# Nanobody edits against a Providencia DUF6953 family protein

The nanobody covers a surface made of the target's N-terminal tail, one face of the helix that follows, and the end of a second helix. The target is a DUF6953 family protein from Providencia, possibly a single domain of it. All structures are models, and every statement about binding is a prediction drawn from them rather than a measurement.

Target sequence: MSIEVTEKYVALWLYNEVINTPFLYRDNAVKHIRALFGDDFIYTTKSGKLGISLKVMNEFRKINQRGIKWDHRKQGWKIS

Starting nanobody: QVQLVESGGGLVQPGGSLRLSCAASGFPLSNALMSWVRQAPGEGFEWVSSIFPNGVTADGDSAKGRFTTSRDDAKNTLYLQMSNLQPEDTGVYYCATLRPVGSRLILLSWGQGTQVTVSS

Co-folded model of the target and the binder:
């Protein structure tokens, strides 16, 4: 009894982690996404770093962002 | 022990409405990311919608604009208000928690389901 993992579900998972964590570093989220869902939801940046795929991030941004904030300096999400 | 019991399904004409309920025991629904999933005859499971612990909801493509997920914390009950139902919405609806295993989402907890039939 299973459903195929989609970018939408990975985005739901990410949102749930953000709201349950005082501060969530993107690099830690990337590690968790790869471990839980595999490489289909990860991309390599032009500097060679791993990031969360654009499709996942597009779905994540559709979810209500009220009460969370991106911290550009620390590269992570915080509850605000 | 964890238990989920779906109800509220039935036979409805196209364009009609139904309200599904999912009564939970053994854990507070407000502690979990809860989902509605459905299975049409001869098909796999399809994610319909979810509600987060903080009450925010997210909808699958098939549900967008037509279905509303809500939660009554006092009754520990999850709801799916469906409107403008079409024959392709026919299937068994489950409330569930999901766990990722590789490229699949496994239904970790679910009830017996409730049948929704949309037929003219």
């Amino acid at each position: 009894m299973s459903i195929e993992v989609t970018e939408k579900y990975v985005a739901l998972w990410l949102y749930n982690e953000v709201i349950n964590t005082p501060f969530l570093y993107r690099d830690n989220a990337v590690k968790h996404i790869r471990a839980l869902f595999g490489d289909d939801f990860i991309y390599t940046t032009k500097s060679g770093k791993l990031g969360i795929s654009l499709k996942v991030m597009n779905e994540f941004r559709k979810i209500n962002q009220r009460g969370i904030k991106w911290d550009h300096r620390k590269q992570g999400w915080k509850i605000s | 022990q964890v238990q989920l019991v779906e109800s509220g399904g039935g036979l409805v004409q196209p364009g009609g409405s139904l309200r599904l309920s999912c009564a939970a025991s053994g854990f507070p629904l407000s502690n979990a990311l809860m989902s509605w999933v459905r299975q049409a005859p001869g098909e796999g499971f399809e994610w319909v919608s979810s509600i987060f612990p903080n009450g925010v909801t997210a909808d699958g493509d098939s549900a967008k604009g037509r279905f509303t997920t809500s939660r009554d914390d006092a009754k520990n009950t999850l709801y799916l208000q469906m409107s403008n139902l079409q024959p392709e919405d026919t299937g068994v609806y489950y409330c569930a928690t999901l766990r990722p295993v590789g490229s699949r989402l496994i239904l970790l907890s679910w009830g017996q389901g409730t049948q929704v039939t949309v037929s003219s």

Numbering runs sequentially along each chain and follows no antibody scheme. Each round edits the parent sequence, meaning the best design so far, and is compared with it.

## Round 1: P100V

Binder Pro100, in CDR3, rests against target Leu36 and Phe37. Valine here is predicted to weaken binding greatly, and the edit is dropped. The variant has no reliable pose, but proline's ring may be needed to hold the loop in shape.

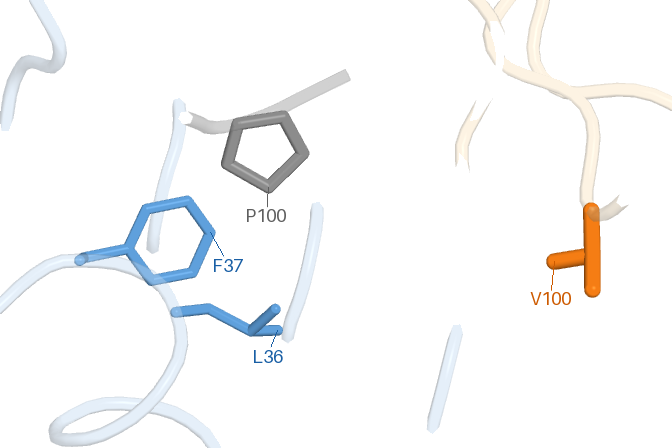
P100V laid onto the parent's pose near target Leu36 and Phe37, with the old side chain gray, the new one orange and target residues blue. In every panel, a dashed line is a polar contact in that particular model; some don't hold up in repeat predictions, and the text doesn't count them.

## Round 2: F52Y and N54F

In CDR2, Phe52 contacts target Leu12, Tyr15, Asn16, Ile19 and Ile63, while binder Asn54 hydrogen-bonds to target Tyr15 and touches Ile19. The pair is predicted to be very harmful and is discarded. No dependable pose emerges. Added bulk may crowd the helix, though neither edit can be blamed alone.

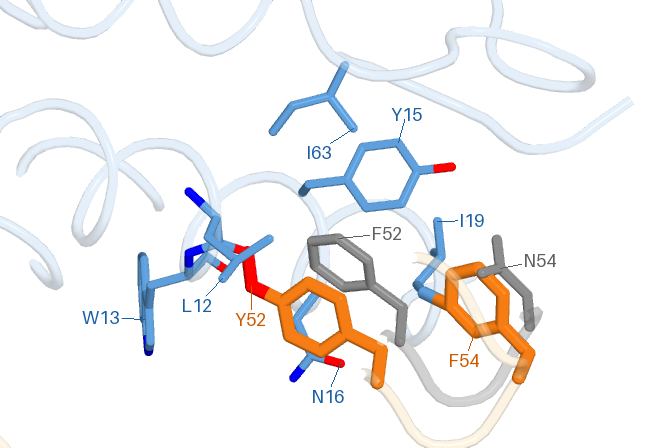
F52Y and N54F beside target Leu12, Tyr15, Asn16, Ile19 and Ile63.

## Round 3: S103M

Ser103 of CDR3 shares a backbone hydrogen bond with target Val5. Methionine is predicted to weaken binding, so serine stays. The model cannot place this variant with confidence; a small polar residue may simply suit the loop better.

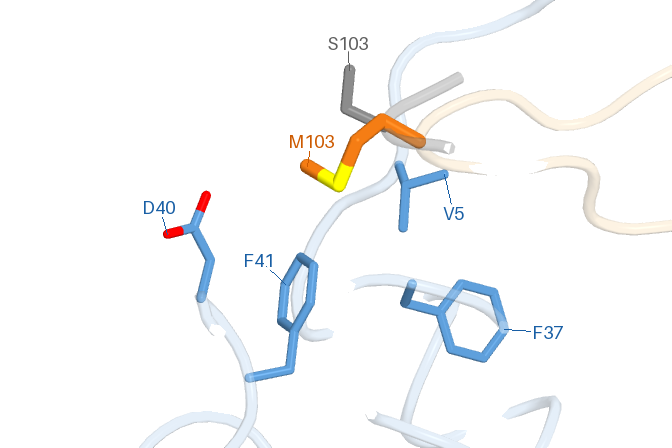
S103M near target Val5, Phe37, Asp40 and Phe41.

## Round 4: L105M

CDR3's Leu105 pairs its backbone with target Ile3 and nestles against Ile3, Val5 and Tyr9. The edit is predicted to be harmful and is not kept. The pose is uncertain, but flexible methionine plausibly fits this hydrophobic spot less snugly than branched leucine.

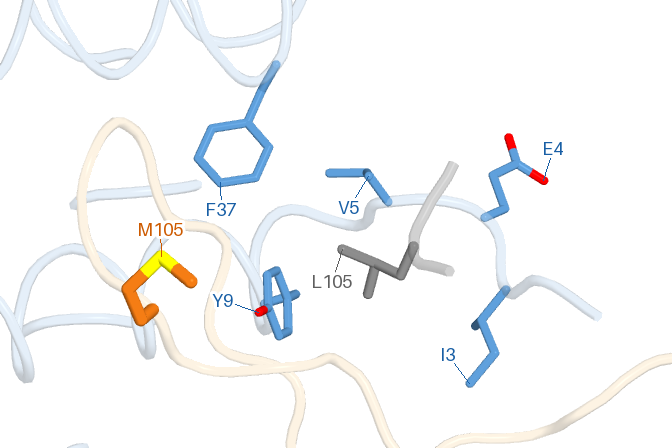
L105M overlaid on the parent's pose near target Ile3, Val5 and Tyr9.

## Round 5: L105Y

Tyrosine replaces the same leucine among target Ile3, Val5 and Tyr9. Binding is predicted to weaken sharply, and the parent sequence stands. No credible complex results, perhaps because the ring and hydroxyl need too much room.

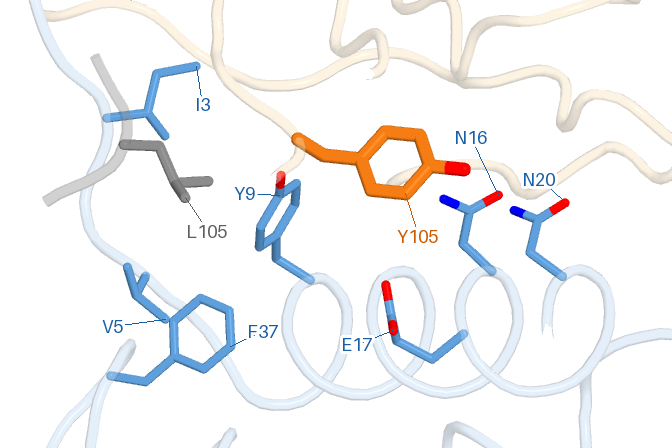
L105Y placed on the parent's pose with target Ile3, Val5, Tyr9 and Asn16.

## Round 6: S50D

Ser50 of CDR2 only grazes target Leu12. Aspartate is predicted to be very harmful and is rejected. The binding mode is unresolved, though partly burying a charge beside a leucine would likely be costly.

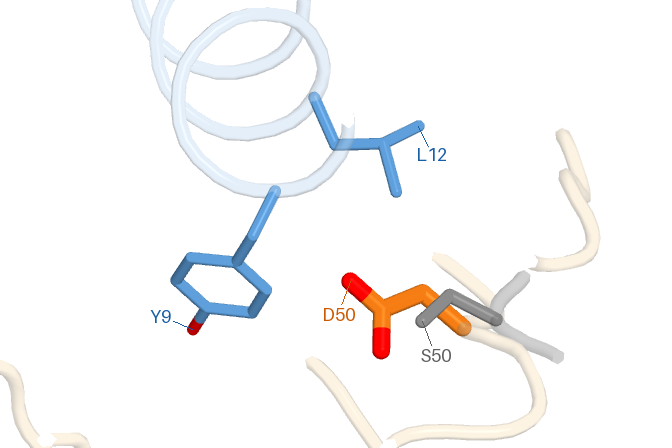
S50D near target Tyr9 and Leu12.

## Round 7: L105E

Glutamate takes the place of binder Leu105 against target Ile3, Val5 and Tyr9. This is predicted to weaken binding severely, so leucine remains. The model settles on no clear pose, and a carboxylate probably suits these largely nonpolar neighbors poorly.

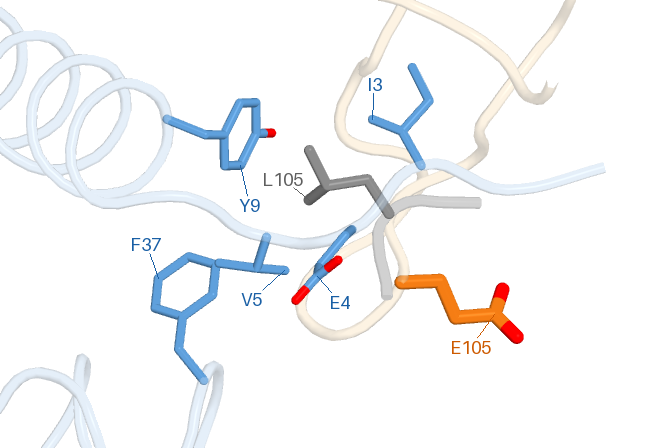
L105E superimposed on the parent's pose near target Ile3, Val5 and Tyr9.

## Round 8: L105F

Phenylalanine offers a nonpolar ring where binder Leu105 meets target Ile3, Val5 and Tyr9. It is predicted to be very harmful and is set aside, with no trustworthy pose. Taken together, the substitutions suggest that shape matters here as well as hydrophobicity.

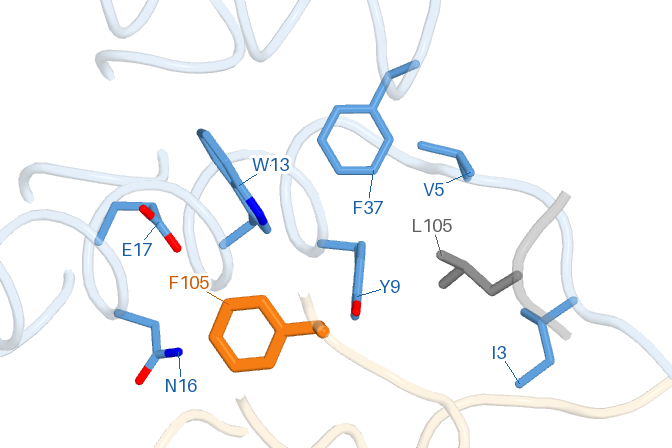
L105F laid onto the parent's pose with target Ile3, Val5, Tyr9 and Phe37.

## Round 9: G102F

Gly102 of CDR3 brushes target Val5, Leu36 and Phe37. Phenylalanine is predicted to weaken binding greatly, and glycine is retained. The pose is unreliable; the loop may depend on glycine's small size or backbone freedom.

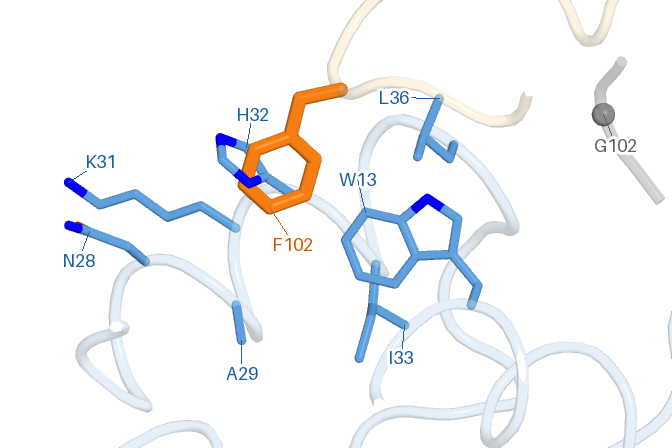
G102F overlaid on the parent's pose near target Trp13, His32, Ile33 and Leu36.

## Round 10: F52L

Leucine replaces binder Phe52, which spans target Leu12, Tyr15, Asn16, Ile19 and Ile63. The edit is predicted to strengthen binding greatly, and the variant becomes the parent sequence.

Leu52 keeps only the first three of those contacts. Binder Trp47 shifts from target Leu12 toward Ile3 and Tyr9, and binder Ala58 now meets Leu12. Binder Asn54 loses its hydrogen bond to target Tyr15, and binder Val56 leaves target Asn64. The smaller side chain probably lets the nanobody seat better on the helix.

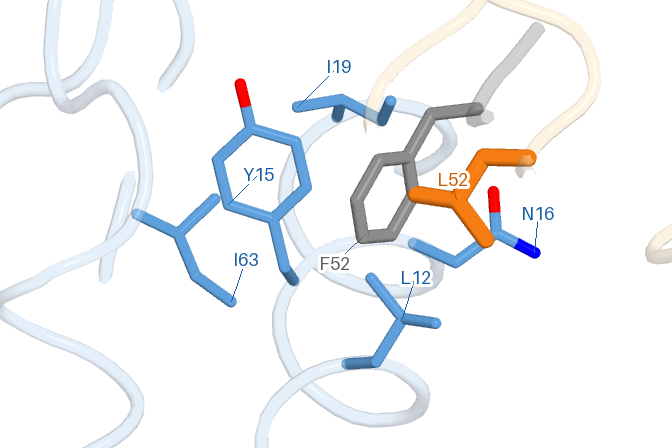
F52L against target Leu12, Tyr15, Asn16, Ile19 and Ile63.

## Round 11: P100V

In the new parent sequence, binder Pro100 still lies on target Leu36 and Phe37. Valine is predicted to weaken binding and is dropped again. It reaches both residues, and binder Ser103 gains packing on Phe37, so the contacts do not explain the loss. Proline's rigidity remains a plausible reason.

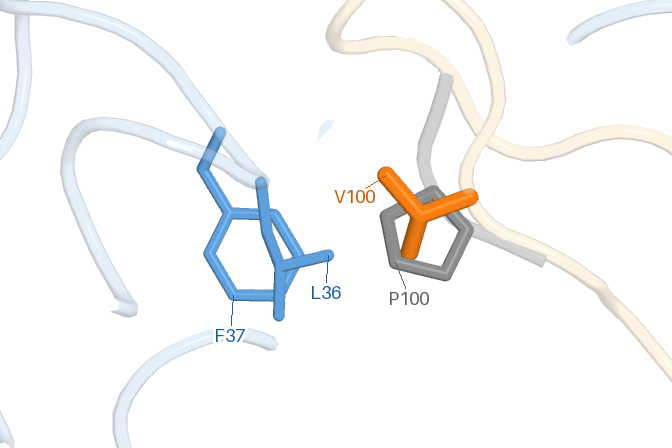
P100V beside target Leu36 and Phe37.

## Round 12: L105F

Binder Leu105 still contacts target Ile3, Val5 and Tyr9, now with Leu52 present in CDR2. Phenylalanine is once more predicted to be very harmful and is discarded. The pose is again unresolved, suggesting that the CDR2 edit has made no room for a ring.

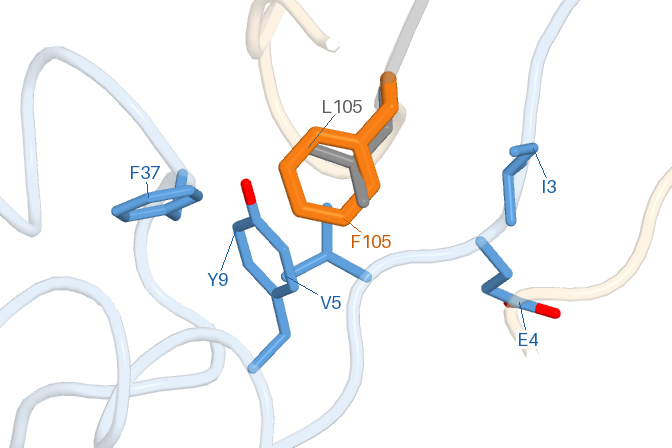
L105F near target Ile3, Val5, Tyr9 and Phe37.

## Round 13: G102F and S103F

Binder Gly102 skims target Leu36, and binder Ser103 now hydrogen-bonds to the backbone of target Phe37. The two edits are predicted to weaken binding, and neither is kept.

Phe102 still hardly reaches the target. Phe103 covers target Leu36, Phe37 and Gly38 and forms a backbone hydrogen bond with Leu36. However, serine's bond is gone, as are those from binder Asp59 to target Lys8 and from binder Arg104 to the backbone of target Ser2. These losses may outweigh the packing, but the edits' effects cannot be separated.

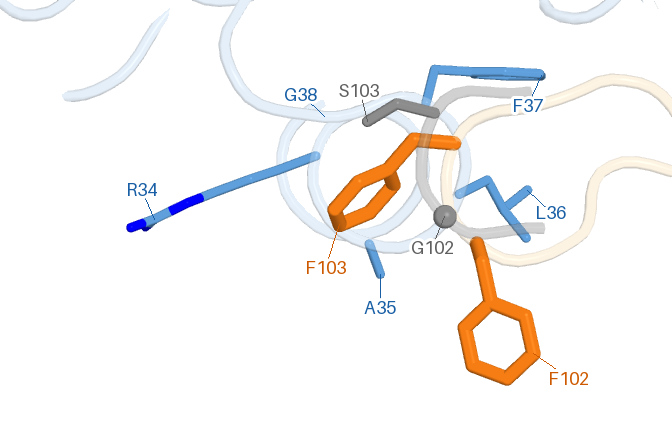
G102F and S103F near target Leu36, Phe37 and Gly38.

## Round 14: V56F

Val56 of CDR2 leans on target Tyr15. Phenylalanine is predicted to weaken binding substantially, so valine stays. The ring adds contacts with target Leu12 and Ile63, while binder Trp47 loses target Ile3. The contacts give no clear cause, though the bulk may disturb how CDR2 sits.

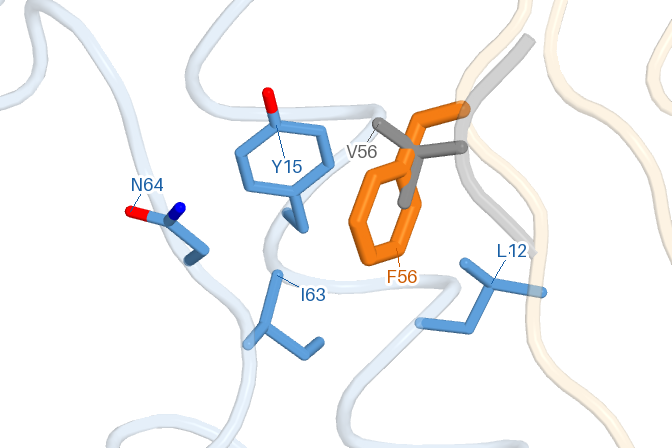
V56F among target Leu12, Tyr15, Ile63 and Asn64.

## Round 15: A58S

Ala58 of CDR2 touches target Leu12. Serine is predicted to be harmless but no help, and the parent sequence is unchanged. Ser58 keeps that contact, and binder Leu98 picks up target Tyr9. The hydroxyl finds no hydrogen-bond partner on the target, which may explain the neutral result.

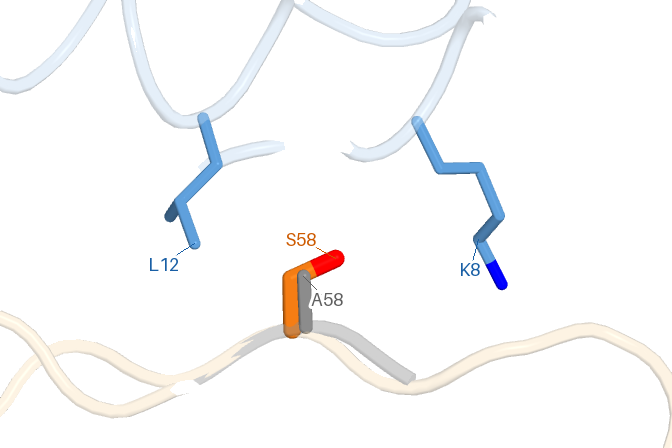
A58S near target Lys8 and Leu12.

## Round 16: I106V and L107P

In CDR3, Ile106 packs against target Ser2, and Leu107 both touches target Met1 and shares a backbone hydrogen bond with it. The pair is predicted to be helpful, and both edits enter the parent sequence.

Val106 makes only glancing contact with the target's tail. Pro107 stays on Met1 but, lacking a backbone NH, gives up the hydrogen bond. Binder Val37 replaces Trp47 against target Ile3. The contacts do not account for the gain; proline may stiffen the loop, but neither edit is tested alone.

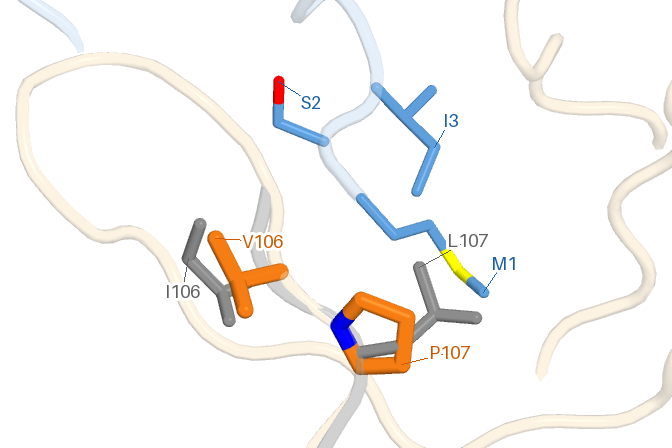
I106V and L107P along target Met1, Ser2 and Ile3.

## Round 17: L33E

Leu33 of CDR1 now makes only faint contact with target Tyr9. Glutamate is predicted to strengthen binding and is carried forward.

Glu33 packs against Tyr9 and hydrogen-bonds to it, likely helping by giving the tyrosine hydroxyl a partner. Binder Asn54 regains its bond to target Tyr15 while leaving Ile19. Binder Ser103 bonds to the backbone of target Gly38, and binder Phe45 loses contact with target Ile3.

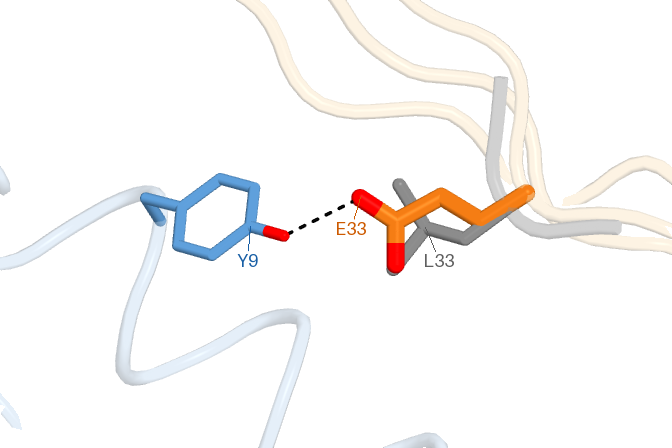
L33E beside target Tyr9.

## Round 18: S103P

Binder Ser103 sits on target Phe37 and hydrogen-bonds to the backbone of Gly38. Proline is predicted to be harmful and is not adopted. It trades both contacts for a backbone hydrogen bond with target Val5. Like methionine and phenylalanine, it lacks the hydroxyl that appears useful here.

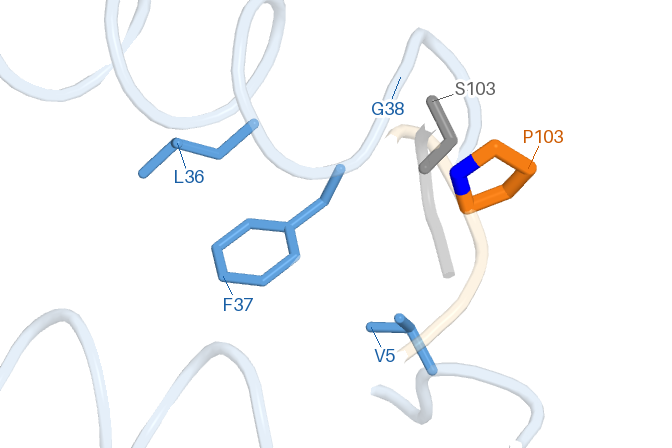
S103P near target Val5, Leu36, Phe37 and Gly38.

## The resulting design

The best design overall comes from round 17 and carries L33E, F52L, I106V and L107P. Its interface is modeled with confidence, and it is predicted to bind much more strongly than the starting nanobody.

Final sequence: QVQLVESGGGLVQPGGSLRLSCAASGFPLSNAEMSWVRQAPGEGFEWVSSILPNGVTADGDSAKGRFTTSRDDAKNTLYLQMSNLQPEDTGVYYCATLRPVGSRLVPLSWGQGTQVTVSS

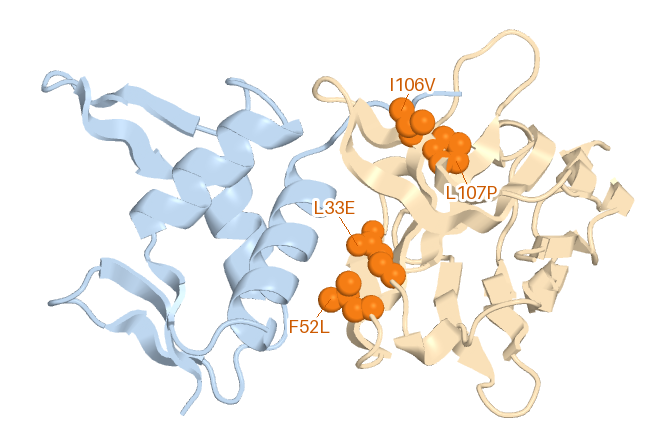
The whole final complex, with the target pale blue, the binder pale orange and side chains that differ from the start as orange spheres.

## What the target wants from a binder

Along the target's tail, the predictions favor a CDR3 that pairs backbone to backbone, with Leu105 bonded to target Ile3 and packed against Val5 and Tyr9. Binder Arg104 hydrogen-bonds to target Ser2. Binder Pro107, favored together with Val106, surrounds target Met1 along with framework residues Val37, Phe45, Tyr94 and Trp110.

On the first helix, they favor modest nonpolar side chains at binder positions 52, 56 and 58, facing target Leu12, Tyr15 and Asn16, with serine tolerated at 58. Polar groups fit where they have partners: binder Glu33 with target Tyr9, binder Asn54 with target Tyr15, and binder Asp59 and Asp61 with target Lys8, the latter through a salt bridge. Near target Leu36, Phe37 and Gly38, they favor keeping binder Pro100, Gly102 and Ser103.

The predictions argue against aromatic rings at binder positions 52, 56, 102 and 105, and against negative charge at 50 or 105. More contact alone is not favored, since the largest predicted gain comes from a smaller side chain that touches less of the target.